The starting design was a nanobody that sat against a ricin B lectin domain-containing protein from Candolleomyces, using all three CDR loops and part of its framework.

Target sequence: MALVVGKKIITNVQHFNRVADLEGSAVNAPIIGFKRHGQANQIFNFEPTENTQVKISIRVGNQDVYVASVDPSAGAPLRGVDGGVFSLYTVHQRPGEVFKISIESGGRDLFWTLENDAEKTRVTLQPENGGANQLWAPEAV

Starting nanobody: QVQLQESGGGLVQAGGSLRLSCAASGSISSSSFMGWYRQAPGKQREFVAISYGALNNAAGSVKGRFTISRDNAKNTVYLQMNSLEPEDTAVYYCNVRDGHDLYWGQGTQVTVSA

Predicted starting complex, target first:
């Protein structure tokens, strides 16, 4: 299966009226679920590294911020941070042209999860739950 | 403008089956999201099942009993509900997202008696 690479808008499969969004297009803001509008703060650039890992960036003004999980634990938010800080995420291709995104913490994988469809609900790291709220559908930009 | 029409709801005894249909009045992309949600009295609306491309997935609480399928030629999504329980009693809503457009059906009542 092809690795997710380049600029994408990513839709939560369970909550498909929500895409991943850097709140307020602001440095150090959380990643949230928001209605799709296609502006820069909804465009996530998947930059491949070794293996299946990626760095994920968003354009804020004249700079790129990177998605980071400073203290990855269950329930932890994801943030767009500056200063050259980033986290390495693993992209897991899944049947049906969707994918999951994980980071290892304490010997287990934690997945990008949207728990409900309320506007501005934070995307958080959660243990694998088998549900479509941990599946994301890419839209090329 | 696309409109969604649910059908197939009704009253059924526990252990029974129903098949819900949701037909769109216009053409829907084969890459659209089509899904089913339900809301019981006094509860929040909850996810039931999703069809997106080749993906068909059901919520854990109904997995193995409910199956979603779609017929893109008819712009219709189906929910086959087997082994129904009283806890499945709810209004079932069809939801479609096609690009930027989001559509909801009016809902169809499913009532499962003991």
């Amino acid at each position: 299966m092809a690795l997710v690479v380049g600029k994408k808008i990513i839709t939560n499969v369970q909550h498909f009226n929500r895409v991943a969004d850097l709140e307020g297009s602001a440095v150090n803001a959380p990643i949230i679920g928001f209605k799709r509008h296609g502006q820069a703060n909804q465009i996530f650039n998947f930059e491949p590294t070794e293996n299946t890992q990626v760095k994920i960036s968003i354009r804020v003004g004249n700079q790129d911020v990177y998605v980071a999980s400073v203290d990855p634990s269950a329930g932890a938010p994801l943030r767009g941070v500056d200063g050259g800080v980033f986290s390495l995420y693993t992209v897991h291709q899944r049947p049906g042209e969707v994918f999951k995104i994980s980071i290892e913490s304490g010997g287990r994988d934690l997945f990008w999860t949207l728990e409900n469809d309320a506007e501005k609900t934070r995307v958080t790291l959660q243990p694998e739950n088998g549900g479509a709220n941990q599946l994301w559908a890419p839209e090329a930009v | 403008q696309v409109q969604l029409q649910e059908s197939g709801g009704g009253l059924v005894q526990a252990g029974g089956s129903l098949r819900l249909s949701c037909a769109a009045s216009g053409s829907i992309s084969s890459s659209s999201f089509m899904g089913w949600y339900r809301q019981a009295p006094g509860k929040q609306r909850e996810f039931v099942a999703i069809s997106y491309g080749a993906l068909n997935n059901a919520a854990g609480s109904v997995k193995g009993r409910f199956t979603i399928s779609r017929d893109n030629a008819k712009n219709t999504v189906y929910l086959q509900m087997n082994s129904l329980e009283p806890e499945d009693t709810a209004v079932y809503y069809c939801n479609v997202r096609d690009g930027h457009d989001l559509y909801w059906g009016q809902g169809t009542q499913v009532t499962v008696s003991a």

Numbering is sequential along each chain, not by an antibody scheme. The structures and all effects on binding described here came from computation, with nothing measured experimentally.

The interface centred on the target's Phe16, an exposed loop residue surrounded by the binder's Phe33, Tyr37, Ile50, Asn95 and Arg97. To one side, Tyr52 and Leu55 of CDR2 rested on the target's Val98; to the other, His100 of CDR3 met the target's Arg36. Each step mutated the parent, meaning the best design so far, and was compared with it.

## Step 1: position 33

With proline in place of Phe33, predicted affinity fell sharply. This CDR1 ring had lain against the target's Thr11, Phe16 and Ala137, and the variant could not be placed reliably. Proline probably covered too little of that patch, and it also constrains the backbone. The parent was kept.

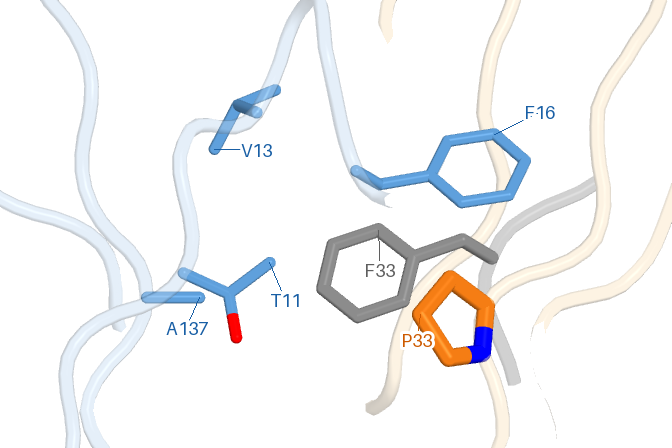
Proline in place of Phe33 near the target's Thr11, Val13, Phe16 and Ala137, with the old side chain gray, the new one orange and target residues blue. Each close-up shows one of several predicted models, with close polar atoms joined by dashes; only those that persist from model to model count as bonds in the text.

## Step 2: position 35

Asparagine in place of Gly35 was computed to be highly unfavorable and was dropped. The glycine had only grazed the target's Phe16. No dependable pose emerged, but a polar side chain here may have intruded on the space that ring needed.

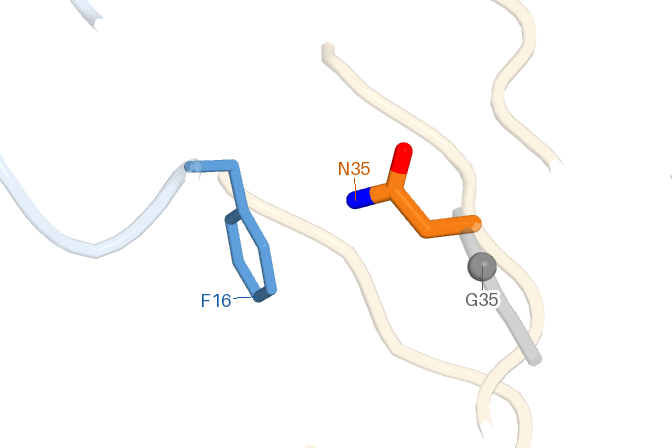
Asparagine in place of Gly35, beside the target's Phe16.

## Step 3: position 50

Putting tryptophan in place of Ile50 made the modelled interface deteriorate badly. The CDR2 isoleucine had nestled against the target's Val13 and Phe16, whereas the variant found no settled position. Tryptophan is also hydrophobic, so bulk was the likelier problem. Isoleucine stayed.

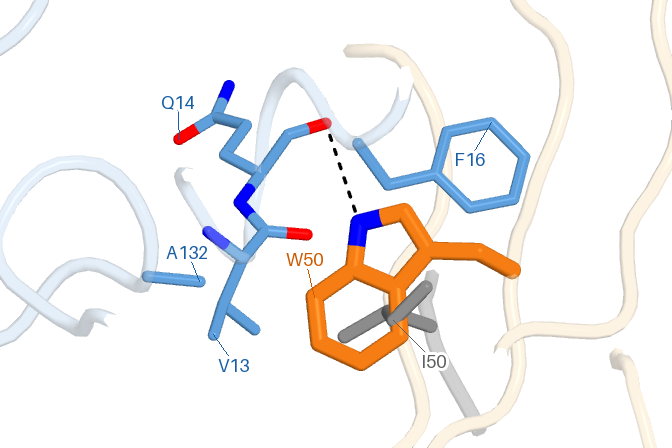
Tryptophan in place of Ile50, with the target's Val13, Gln14, Phe16 and Ala132.

## Step 4: position 33

The predicted effect of histidine in place of Phe33 was strongly negative, and the parent stood. The binding mode became uncertain. Histidine keeps a flat ring but is smaller and more polar, presumably a poor match for the greasy surface of the target's Phe16 and Ala137.

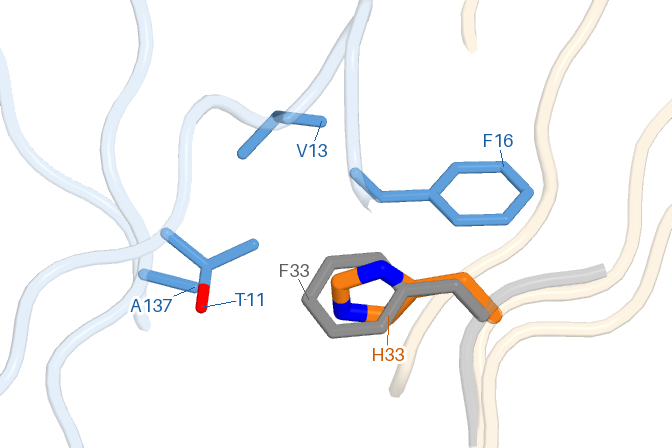
Histidine in place of Phe33, overlaid on the parent's pose, with the target's Thr11, Val13, Phe16 and Ala137.

## Step 5: positions 33 and 57

Leucine in place of Phe33, together with glycine in place of Asn57, greatly decreased predicted affinity. The pair gave no trustworthy pose and was discarded. Asn57 had only brushed the target's Ala132, so losing the well-packed Phe33 ring was the more plausible cause, though the mutations were not separated.

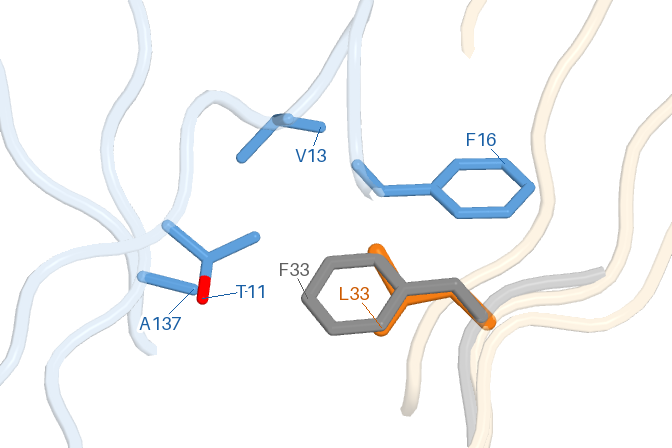
Leucine in place of Phe33, overlaid on the parent's pose, with the target's Thr11, Val13, Phe16 and Ala137.

## Step 6: position 97

Tyrosine in place of Arg97 brought a steep fall in predicted affinity. Despite lying near the target's like-charged Arg36, this CDR3 arginine had hydrogen-bonded to Thr11 and the Phe16 backbone while leaning on Phe16. The variant's placement was unresolved; a rigid ring probably could not reproduce that arrangement. Arginine was retained.

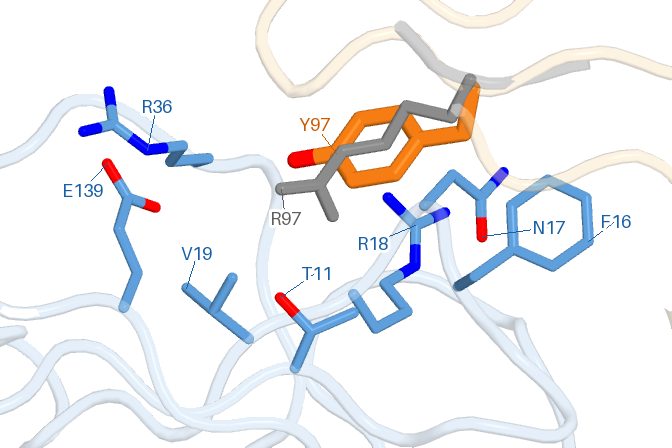
Tyrosine in place of Arg97, overlaid on the parent's pose, with target residues including Thr11, Phe16 and Arg36.

## Step 7: position 53

With leucine in place of Gly53, predicted affinity rose. The glycine had made no lasting contact, while leucine reached from CDR2 to the target's Glu97. Glutamate has a nonpolar stem beneath its charged tip, and covering it may have supplied the gain. This variant became the parent.

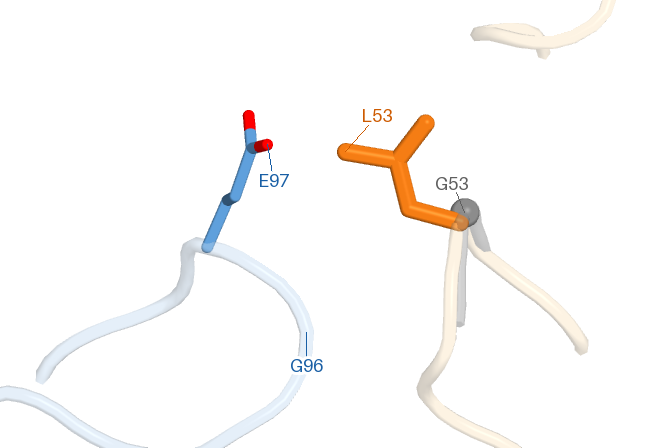
Leucine in place of Gly53, beside the target's Gly96 and Glu97.

## Step 8: positions 96 and 97

Histidine in place of Val96 and leucine in place of Arg97 were jointly computed to be very unfavorable. The valine had scarcely reached the target's Phe16, but leucine's side chain could offer none of arginine's hydrogen bonds. With no reliable pose, either mutation could have been responsible, and neither was kept.

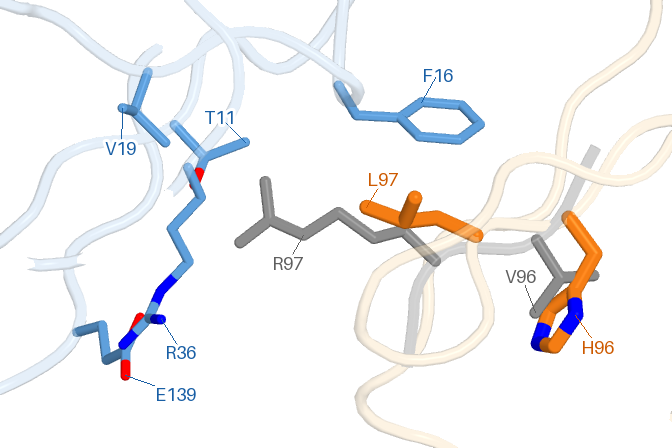
Leucine in place of Arg97 and histidine in place of Val96, with target residues including Thr11, Phe16 and Arg36.

## Step 9: position 33

Proline in place of Phe33, now alongside Leu53, again lowered predicted affinity drastically. Without the ring against the target's Thr11, Phe16 and Ala137, the nanobody had no well-defined seat. The added CDR2 contact evidently could not compensate, and the parent remained.

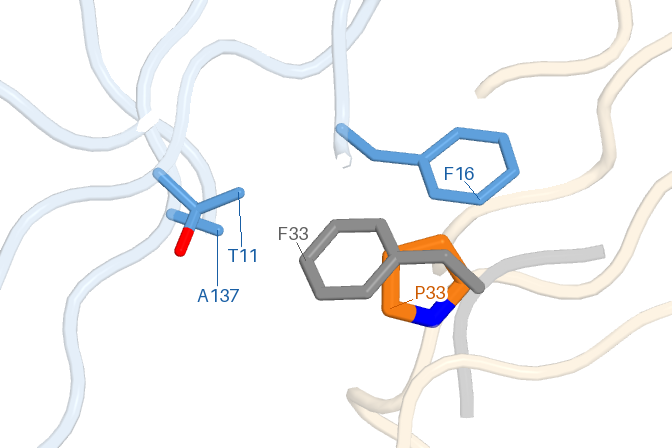
Proline in place of Phe33, with the target's Thr11, Phe16 and Ala137.

## Step 10: position 97

Lysine in place of Arg97 left predicted affinity essentially unchanged. It preserved the packing and backbone hydrogen bond at the target's Phe16, giving up the bond to Thr11 but also the close approach to Arg36. Elsewhere, the binder's His100 lost its hydrogen bond to Arg36, while Leu53 gained contact with the target's Gly96 and Leu102 with Phe16. A long, flexible, positively charged donor seemed sufficient. The parent kept arginine.

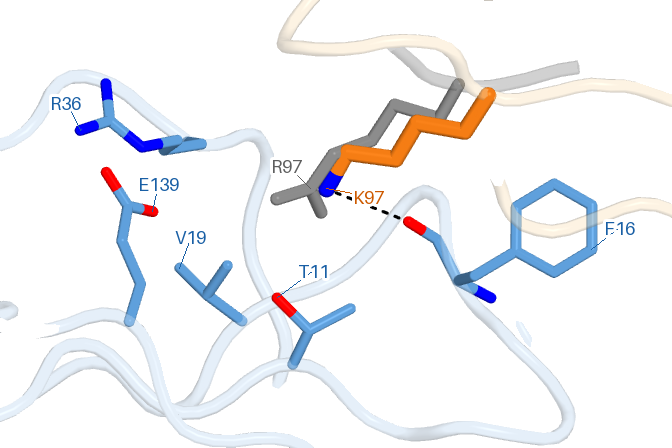
Lysine in place of Arg97, with target residues including Thr11, Phe16 and Arg36.

## Step 11: positions 97 and 100

The modelled interface deteriorated severely with tryptophan in place of Arg97 and tyrosine in place of His100. The histidine had packed against and hydrogen-bonded to the target's Arg36, close to arginine's contacts at Thr11 and Phe16. No convincing pose remained, perhaps because bulkier rings crowded this polar corner. The pair was set aside.

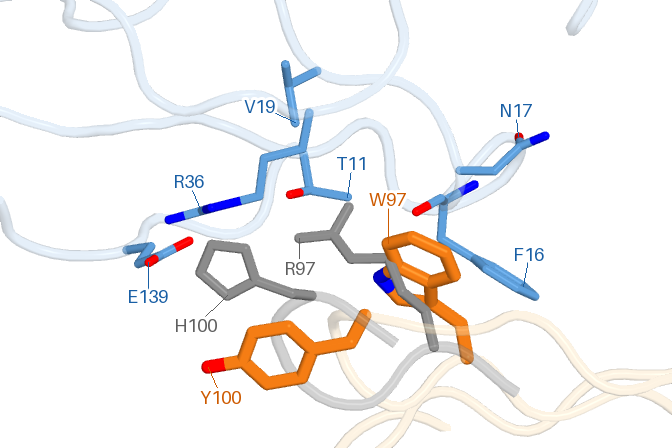
Tryptophan in place of Arg97 and tyrosine in place of His100, with target residues including Thr11, Phe16 and Arg36.

## Step 12: positions 52 and 55

For glutamate in place of Tyr52 with phenylalanine in place of Leu55, the predicted effect was heavily negative. Both original residues had rested on the target's Val98, the tyrosine also on Ala137. The variant could not be positioned with confidence; charge on a nonpolar patch, extra bulk, or both might explain it. Neither mutation was carried forward.

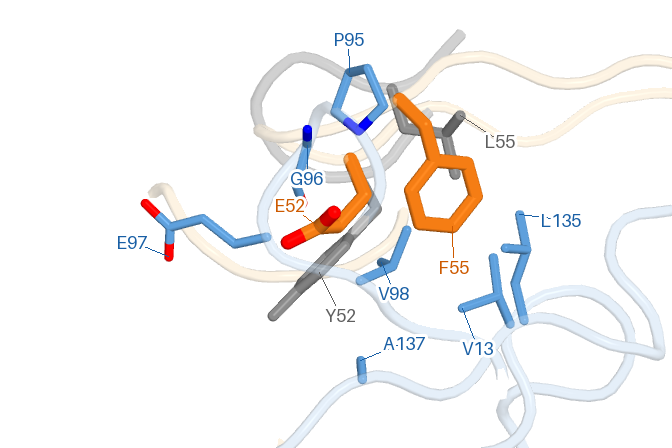
Glutamate in place of Tyr52 and phenylalanine in place of Leu55, overlaid on the parent's pose, with target residues including Val98, Leu135 and Ala137.

## Step 13: position 55

Valine in place of Leu55 increased predicted affinity. It kept the contact with the target's Val98 and added Leu135. The smaller side chain apparently let CDR2 settle closer: Leu53 met the target's Gly96, Ala54 met Pro95, and Asn57 hydrogen-bonded to the Gly130 backbone. Although the binder's Tyr37 stopped packing against Phe16, this became the new parent.

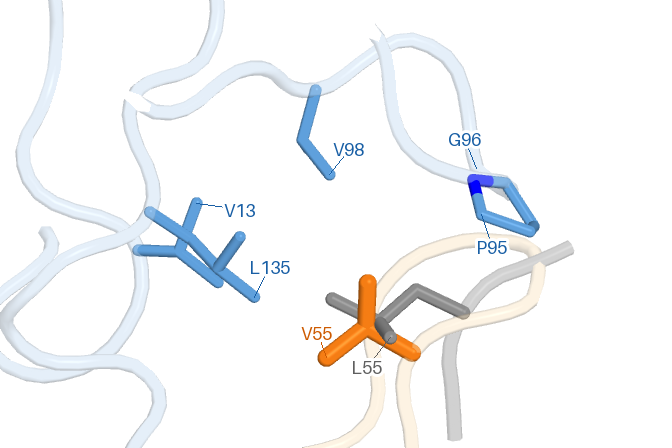
Valine in place of Leu55, with target residues including Pro95, Val98 and Leu135.

## Step 14: positions 31 and 95

With arginine in place of Ser31 and tyrosine in place of Asn95, the modelled interface improved. The CDR1 serine had lacked a stable partner, whereas arginine formed a salt bridge with the target's Glu97. In CDR3, tyrosine extended asparagine's packing on the target's Phe16 to Asn17. Either could have helped, and both entered the parent.

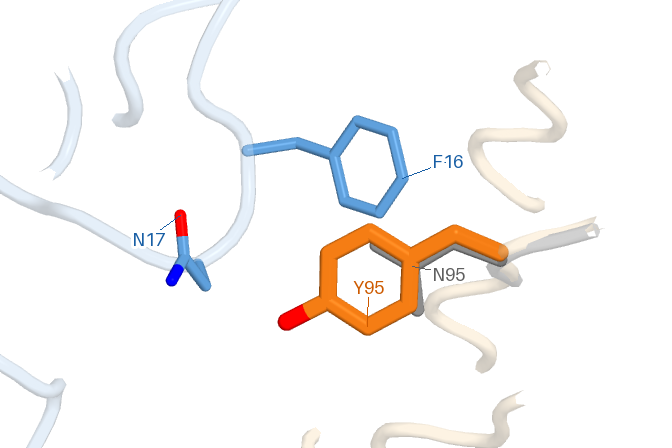
Tyrosine in place of Asn95, beside the target's Phe16 and Asn17.

## Step 15: positions 95 and 97

Predicted affinity fell a long way with phenylalanine in place of Tyr95 and asparagine in place of Arg97, and the parent was retained. The variant's pose was indeterminate. Asparagine may have been too short to reach the target's Thr11 and Phe16 backbone, though losing the tyrosine hydroxyl from the ring beside Asn17 could also have mattered.

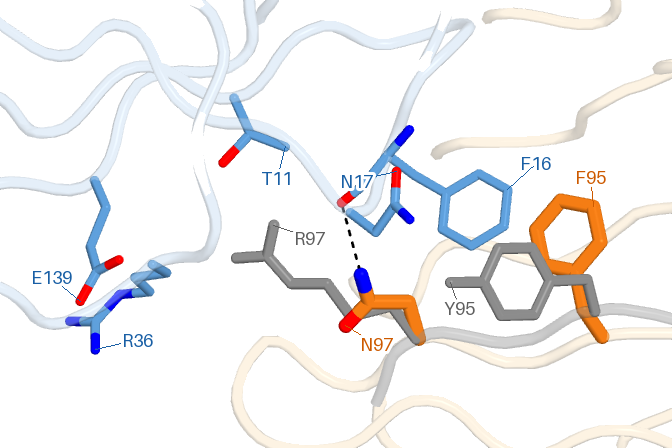
Asparagine in place of Arg97 and phenylalanine in place of Tyr95, with target residues including Thr11, Phe16 and Asn17.

## Step 16: positions 33 and 95

Proline in place of Phe33 with asparagine in place of Tyr95 caused a large decrease in predicted affinity. Both still touched the target's Phe16, but position 33 lost Thr11, Val13 and Ala137, and position 95 lost Asn17. The binder's Tyr52 shifted from the target's Val98 to Val13 and Phe16, as though filling the vacancy, and Tyr37 lost its hydrogen bond to the Gln14 backbone. Proline's earlier results suggested it bore much of the cost. The parent stayed.

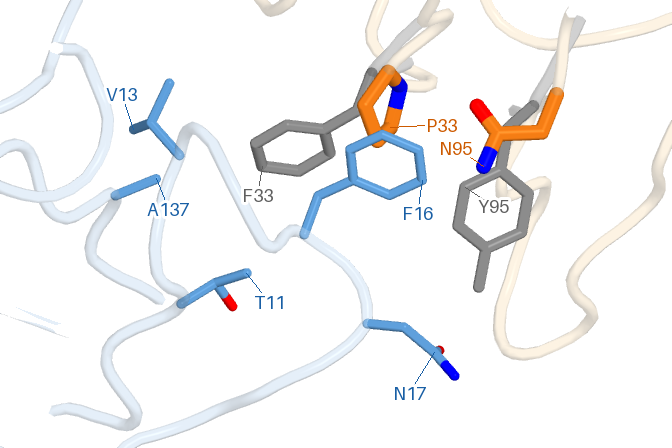
Proline in place of Phe33 and asparagine in place of Tyr95, with target residues including Val13, Phe16 and Asn17.

## What the target wanted

The best design came from step 14, carrying Arg31, Leu53, Val55 and Tyr95, with predicted affinity far above the start.

Final nanobody: QVQLQESGGGLVQAGGSLRLSCAASGSISSRSFMGWYRQAPGKQREFVAISYLAVNNAAGSVKGRFTISRDNAKNTVYLQMNSLEPEDTAVYYCYVRDGHDLYWGQGTQVTVSA

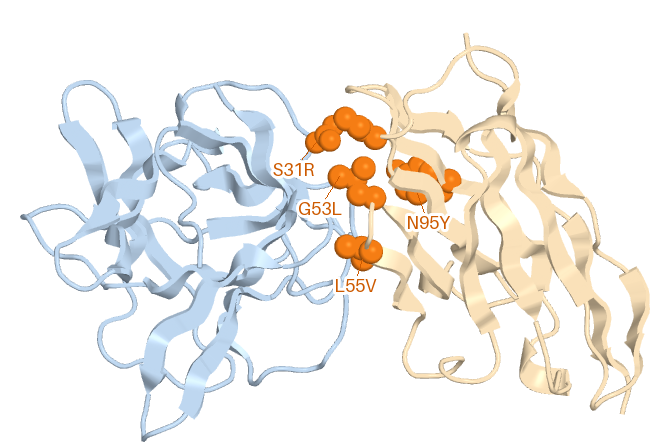
The whole final complex, with the target pale blue, the binder pale orange and side chains that differ from the start as orange spheres.

The predictions favored enclosing the target's Phe16 with a large nonpolar ring at binder position 33, a moderately sized aliphatic residue at 50, glycine at 35 and a long, flexible hydrogen-bond donor, arginine or lysine, at 97. In CDR2 they favored leucine at 53 and compact valine at 55, beside Tyr52 on the target's Val98. Arginine at 31 and tyrosine at 95 were supported only as a pair. The framework contributed too, with Tyr37 and Phe47 at the target's Gln14 and Arg45 forming a salt bridge with Asp117.

The predictions argued against smaller or more polar residues at 33, added bulk at 35 or 50, and tyrosine at 97. On the weaker evidence of paired mutations, they also disfavored other uncharged residues at 97, and an acid at 52 combined with a ring at 55. Overall, they favored preserving the fit around the target's Phe16 while adding contacts at its margins.